Scientist: The target is the bacterial addiction module toxin RelE: MYKLLISDRARKELKKISRLHQEAIITALVEIKSDPLSGKPLKRELTGRISYRVGVYRIIYKINKLDKTIQIMTAGHRSIVYN

The starting nanobody, numbered sequentially along its chain, is: QVQLVESGGGLVQPGGSLRLSCVASGFTSSSGGINVAGWFRQAPGKEREGLSRISVDSGSTTSYSDSVKGRFTISRDNAKNTVYLQMNSLKPEDTAVYYCARGLEDTEDRPLWLYWGQGTQVTVSS

Computed backbone of the complex, before any changes:
């Protein structure tokens, strides 16, 4: 079972999001832990990161297979997470 | 939606014991996402203090602050969605509002605490 490593940025973002959207994102984290490859691999300067869709929100993460860790880089509105 | 409700507080004499309970409901995401529970307290005029935490999805990993280690014991009953704090050898300086919390465990030992109870008063006085 993969474990989470939540970046300082993602921690701040999760605390600011409404309770309803936060709960949807937490549910998505369960899916990512059980199937880390379910997201969409990103390209160019974001190569190595994966994007998981939650409505208008995205969870951007990396997989560390050696440590069995999913690094949550950012979790925010789709308009801000790719730039 | 997750709710946390503390109970078991009250007035007790120094040297006495109390057992706090924290009942959780609405765990739609708790099976994999919300995997740590903890107890905190806040005395008047002081910062909120973390006391203890326990993994709630597997194992029995626990930790304690130095201020309560050896006197307080955290435990859980997953069938009842309940986390407990057994408080022994109580002192006047343990007087505070006690809060339970649930959150996301992190591999660097920094839980992200997302859900909080409303608190229960514990008063240790002669």

Colleague: All structures and binding outcomes here are computed predictions, not measurements.

Scientist: Does the nanobody mutant Glu105Gly/Thr107Trp outperform its parent, the starting design?

Colleague: No, it is predicted to underperform. In the parent's CDR3, Thr107 rests against target Lys3 and pairs backbones with Leu4, which Glu105 only grazes. The mutant has no reliable placement; tryptophan may crowd that strand, or glycine may loosen the loop.

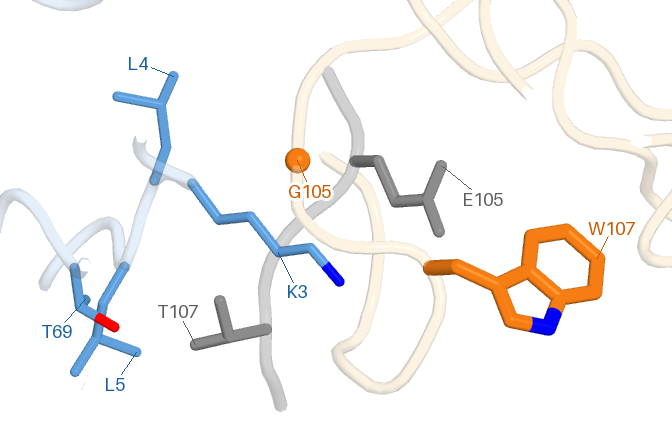
Glu105Gly/Thr107Trp on the parent's pose near target Lys3, Leu4 and Leu5, with old side chains gray, new ones orange and target residues blue. Here and below, any dashes link polar atoms that lie close in one sampled model; a bond that most other predictions lack is treated as absent in the text.

Scientist: Will RelE be bound less tightly after Ser29Gln/Asp106Tyr?

Colleague: Yes, far less tightly in the prediction. Ser29 has no lasting contact, but Asp106 touches target Leu5, hydrogen-bonds to Ile6's backbone and forms a salt bridge with Arg11. The mutant's pose is uncertain, and a bulky ring may not fit there.

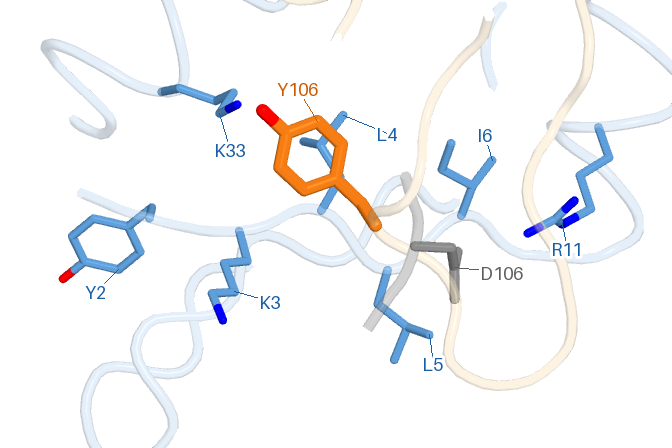
Asp106Tyr on the parent's pose beside target Leu5, Ile6 and Arg11.

Scientist: Does Thr107Lys/Arg110Glu still hold on as well?

Colleague: No, its modelled hold is far weaker, with no settled pose. Arg110 forms a salt bridge with target Asp8 and lies against Arg11. Glutamate could repel Asp8, while the new lysine could repel target Lys3.

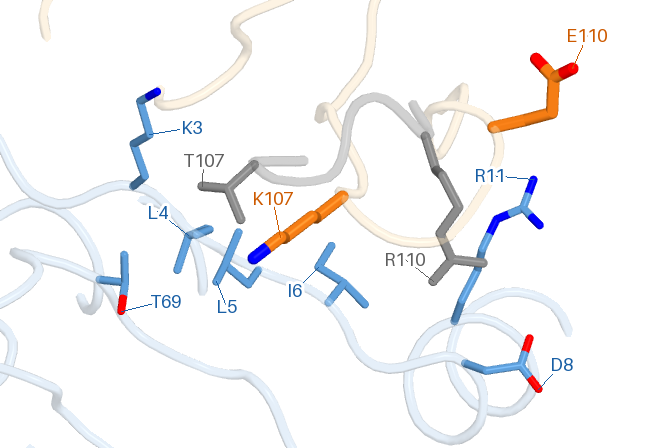
Thr107Lys/Arg110Glu with target Lys3, Asp8 and Arg11.

Scientist: Does Arg110Trp/Leu112Ile beat the parent?

Colleague: No, predicted binding is far worse, and no clear pose emerges. Tryptophan cannot keep the salt bridge to target Asp8. Leu112 nestles against the target helix at Arg11, Leu14 and Lys15, where isoleucine's earlier branching may fit poorly.

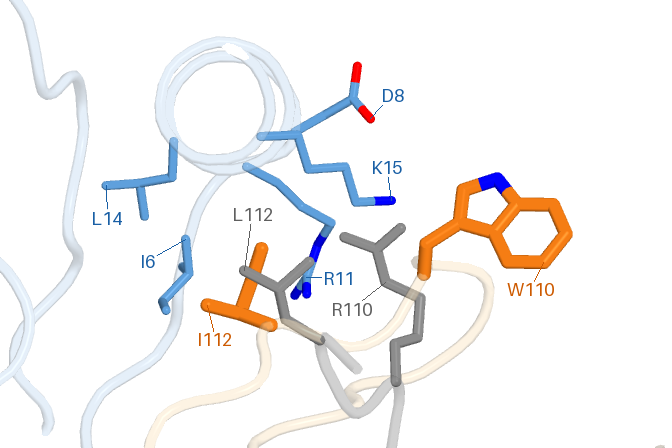
Arg110Trp/Leu112Ile with target Asp8, Arg11, Leu14 and Lys15.

Scientist: Will binding loosen with Asp106Glu/Tyr115Val?

Colleague: Yes, it is expected to loosen greatly. The mutant cannot be placed reliably. Glutamate keeps Asp106's charge but may overshoot target Ile6's backbone, and valine offers target Arg19 less surface than Tyr115's ring does.

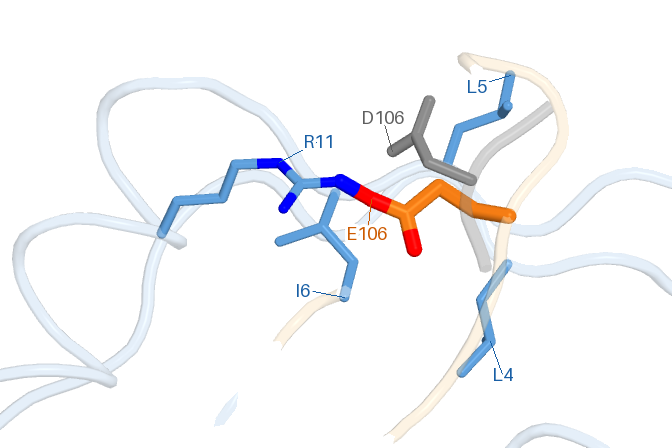
Asp106Glu with target Leu5, Ile6 and Arg11.

Scientist: Does Gly33Asp/Ile34Leu, in CDR1, keep the parent's grip?

Colleague: No, its predicted grip is weaker and its pose unclear. Gly33 skims target Ile26 and Val30, and Ile34 leans on Ile26. That greasy patch may disfavor a charge or a reshaped side chain.

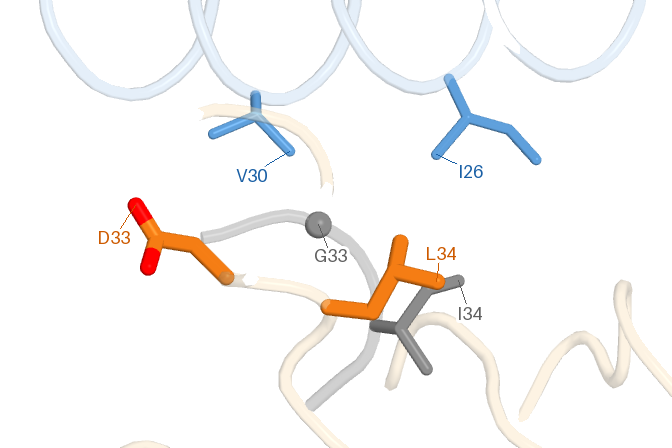
Gly33Asp/Ile34Leu with target Ile26 and Val30.

Scientist: Does Asp106Gln/Leu114Glu bind better than the parent?

Colleague: No, far worse by prediction, without a dependable pose. Glutamine gives up the salt bridge to target Arg11. Leu114 sits against target Ile26, where burying a glutamate would probably be costly.

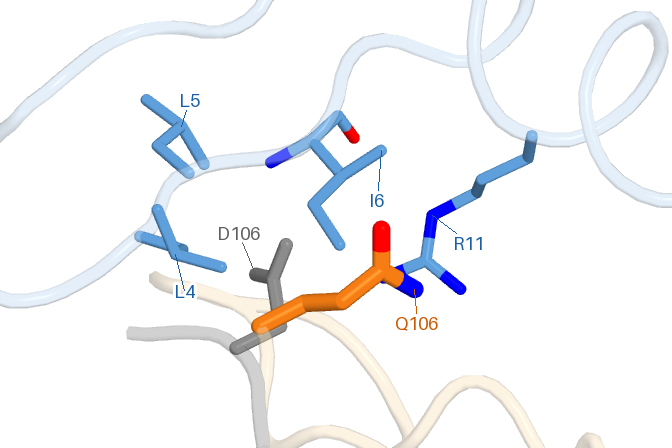
Asp106Gln on the parent's pose near target Leu5, Ile6 and Arg11.

Scientist: Will RelE be held less tightly after Asn35Thr/Glu105Leu?

Colleague: Yes, less tightly in the model. Asn35 brushes target Lys33 and Glu105 brushes target Leu4, while neither replacement keeps a contact. Binder Leu104 also leaves target Ile6, which may outweigh new contacts elsewhere in CDR3.

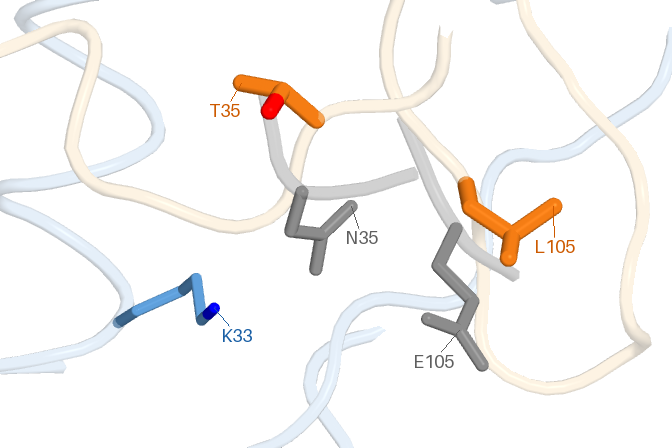
Asn35Thr/Glu105Leu with target Lys33.

Scientist: Does Ser30Tyr/Glu108Gly hold on as well as before?

Colleague: Yes, and far better, the model predicts, so it becomes the parent. Neither residue at position 30 makes steady contact. Gly108 keeps little of Glu108's contact with target Leu5, but binder Thr107 now packs against Leu4 and Leu5. Glycine may let the loop settle onto the strand, though neither change is tested alone.

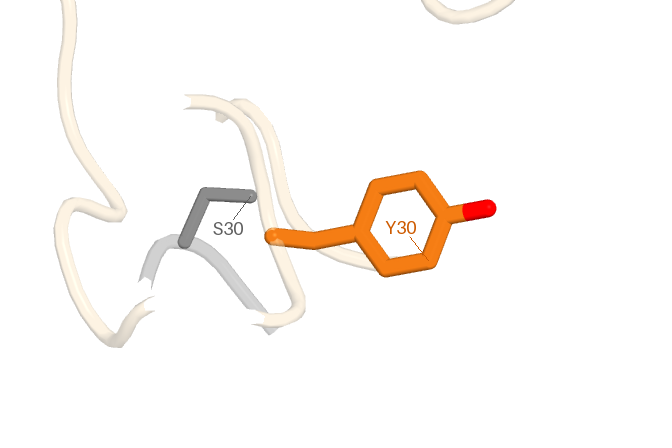
Ser30Tyr, with no target residue close enough to draw.

Scientist: Does Gly32Ser/Gly33Leu outperform this new parent?

Colleague: No, it underperforms in the prediction. Position 32 loses a faint touch on target Val30, while Leu33 packs against target Leu4, Leu29 and Val30, where glycine offered little. However, binder Thr107 loses its packing with Leu4, and Leu112 with target Ile6, so the added bulk may displace CDR3.

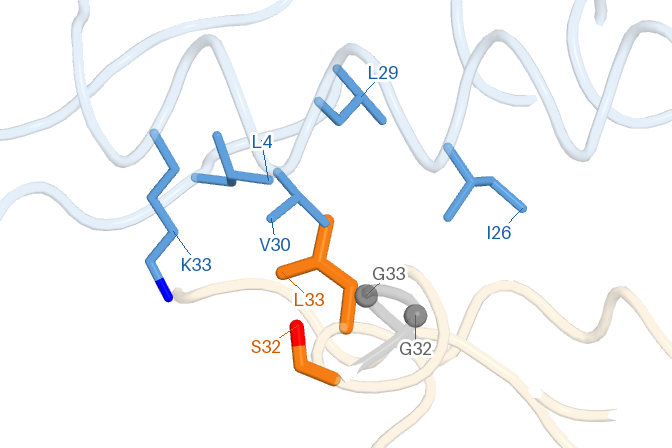
Gly32Ser/Gly33Leu with target Leu4, Leu29 and Val30.

Scientist: Will Glu105Arg/Leu112Tyr weaken binding?

Colleague: Yes, computed binding falls sharply, leaving the pose unresolved. Leu112 fits among target Ile6, Arg11, Leu14 and Lys15, perhaps too snugly for tyrosine. Glu105 only skims the strand, but arginine adds positive charge near an already basic target.

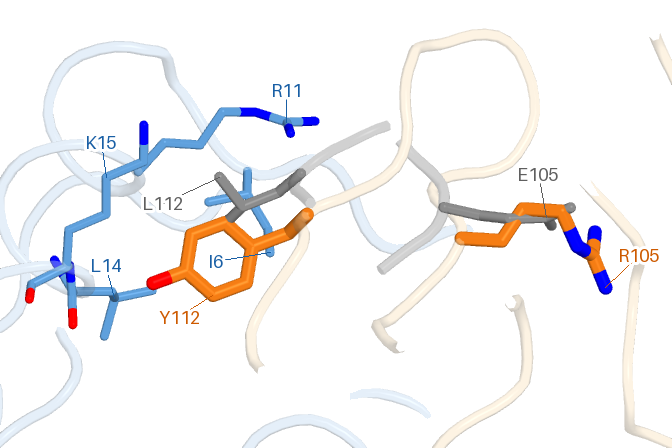
Glu105Arg/Leu112Tyr with target Ile6, Arg11, Leu14 and Lys15.

Scientist: Does Gly33Asn/Leu104His preserve the hold?

Colleague: No, it is expected to hold far less well and has no convincing placement. Gly33 lies near target Ile26 and Val30, and Leu104 meets target Ile6. Both replacements bring polar groups to surfaces that probably prefer hydrocarbon.

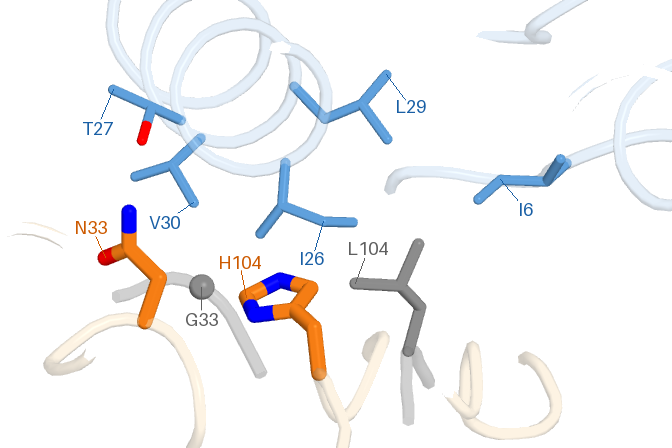
Gly33Asn/Leu104His with target Ile6, Ile26 and Val30.

Scientist: Does Leu112Gln/Tyr115Gln improve on the parent?

Colleague: No, predicted binding is far poorer and the pose indefinite. Glutamine probably replaces neither Leu112's hydrophobic fit against target Ile6 and Leu14 nor Tyr115's broad contact with target Arg19 and Ile26.

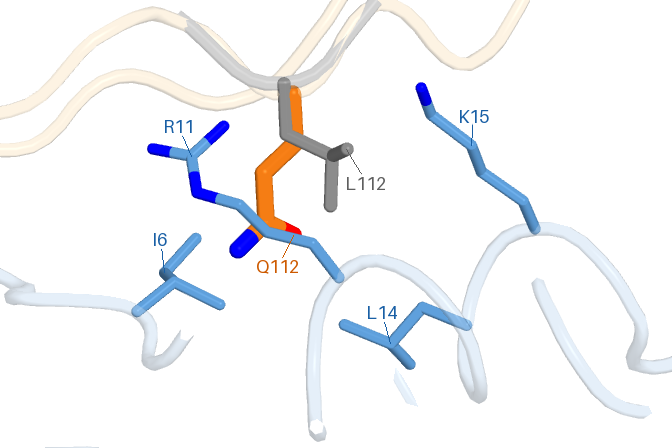
Leu112Gln on the parent's pose among target Ile6, Arg11, Leu14 and Lys15.

Scientist: Will the target be bound less tightly after Gly108Arg/Tyr115Ile?

Colleague: Yes, far less tightly, as modelled. Unlike glycine, Arg108 packs against target Leu5 and hydrogen-bonds to Ile6's backbone, but it brings positive charge close to Arg11. Ile115 keeps target Arg19 and loses Ile26, and binder Thr107 loses its packing with target Leu4. Repulsion or lost packing could be responsible.

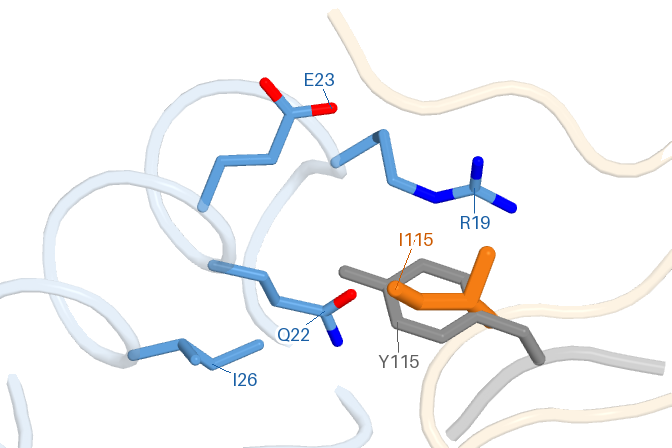
Tyr115Ile with target Arg19, Glu23 and Ile26.

Scientist: Does Asp106Ser/Thr107Val still grip as well?

Colleague: Yes, and even better in the prediction, making it the parent. Ser106 keeps the hydrogen bond to target Ile6's backbone without the Arg11 salt bridge. The pose shifts: Val107 pairs backbones with target Ile6 instead of Leu4 and packs against Leu5, Ile6 and Gln71. Binder Gly32 and Asn35 gain hydrogen bonds to target Lys33 and Leu4, respectively. Valine's liking for strands may favor this alignment, though serine may contribute too.

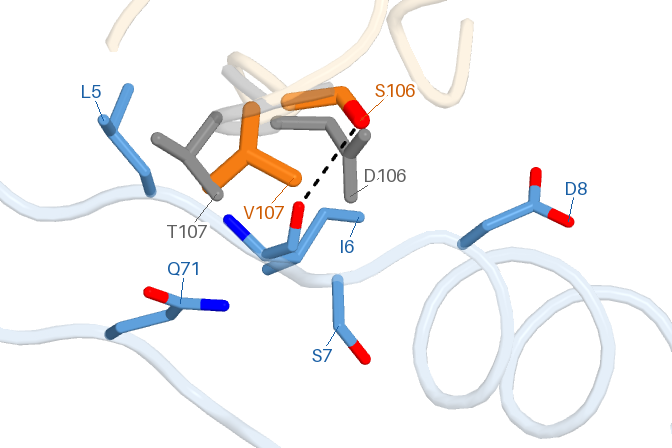
Asp106Ser/Thr107Val near target Leu5, Ile6 and Gln71, with the old binder laid onto the new pose.

Scientist: Does Ser29Trp/Glu105Leu outperform that parent?

Colleague: No, they are predicted to perform alike, so the parent stays. Position 29 loses a light touch on target Val30, and Leu105 lacks Glu105's packing with target Leu5 and backbone pairing with Ile6. The pose shifts and the new Gly32 and Asn35 bonds vanish, but binder Val2 reaches target Arg19 and Glu23, perhaps compensating.

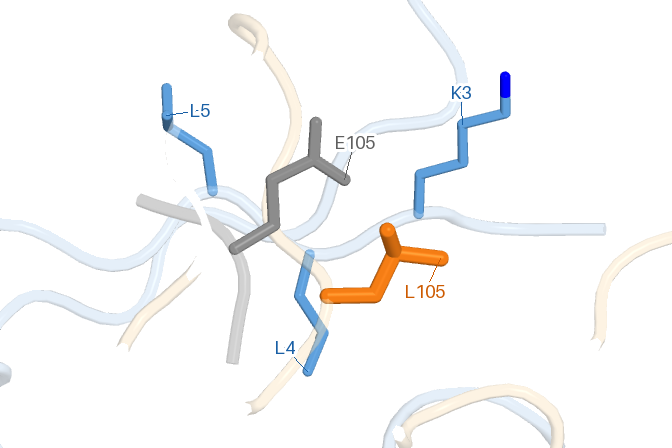
Glu105Leu with target Lys3, Leu4 and Leu5.

Scientist: Does Pro111Leu/Tyr115Leu hold on as well as the parent?

Colleague: No, its computed hold is far weaker. Tyr115 lies against target Arg19 and hydrogen-bonds to Glu23, whereas Leu115 meets Ile26 instead. Either residue at 111 hardly reaches target Arg11, but proline may brace the loop; binder Leu104 and Glu105 also lose packing.

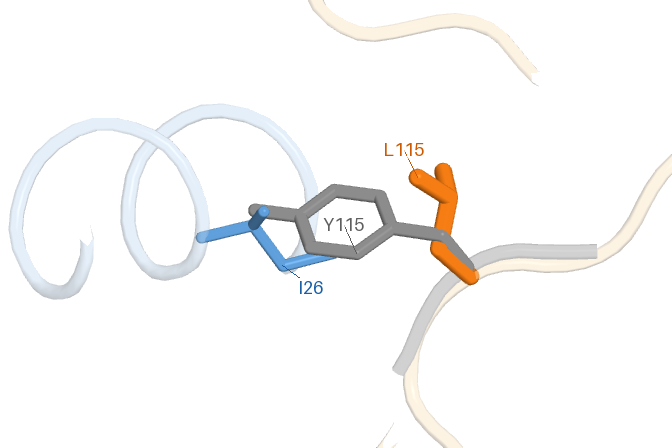
Tyr115Leu near target Ile26, with the old binder laid onto the new pose.

Scientist: Which design is best overall?

Colleague: Ser30Tyr/Asp106Ser/Thr107Val/Glu108Gly, predicted to bind far better than the start: QVQLVESGGGLVQPGGSLRLSCVASGFTSYSGGINVAGWFRQAPGKEREGLSRISVDSGSTTSYSDSVKGRFTISRDNAKNTVYLQMNSLKPEDTAVYYCARGLESVGDRPLWLYWGQGTQVTVSS

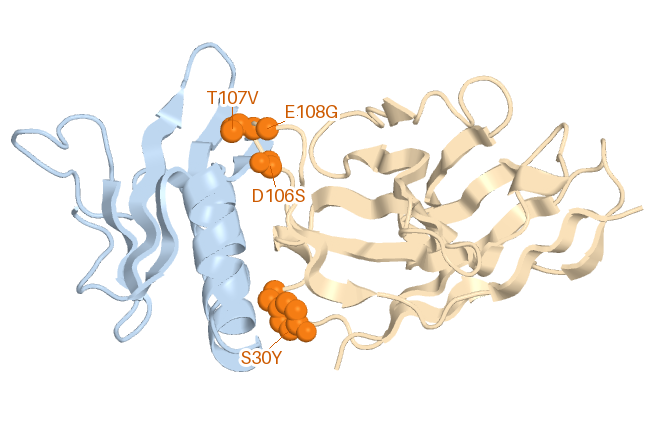
The final complex, with RelE pale blue, the nanobody pale orange and side chains that differ from the start as orange spheres.

Scientist: What does this target want from a binder?

Colleague: The predictions favor a CDR3 lying along the target strand, with positions 105 and 107 pairing backbones with target Ile6. Compact Ser106, Val107 and Gly108 suit this stretch, and the salt bridge to target Arg11 appears dispensable.

Hydrophobic residues cover the neighboring surface: binder Leu104 meets target Ile6 and Leu29, Leu112 fits between strand and helix, and binder Tyr30, Ile34 and Leu114 gather around target Ile26. Binder Tyr115 offers a ring to target Arg19 and a hydrogen bond to Glu23, while binder Arg110 lies against target Arg11 and Asp57 forms a salt bridge with target Lys33.

The predictions disfavor large side chains at 106 to 108, polar replacements for those leucines, and replacing Gly33, Arg110, Leu112 or Tyr115. Because the changes all come in pairs, each single-position preference remains an inference.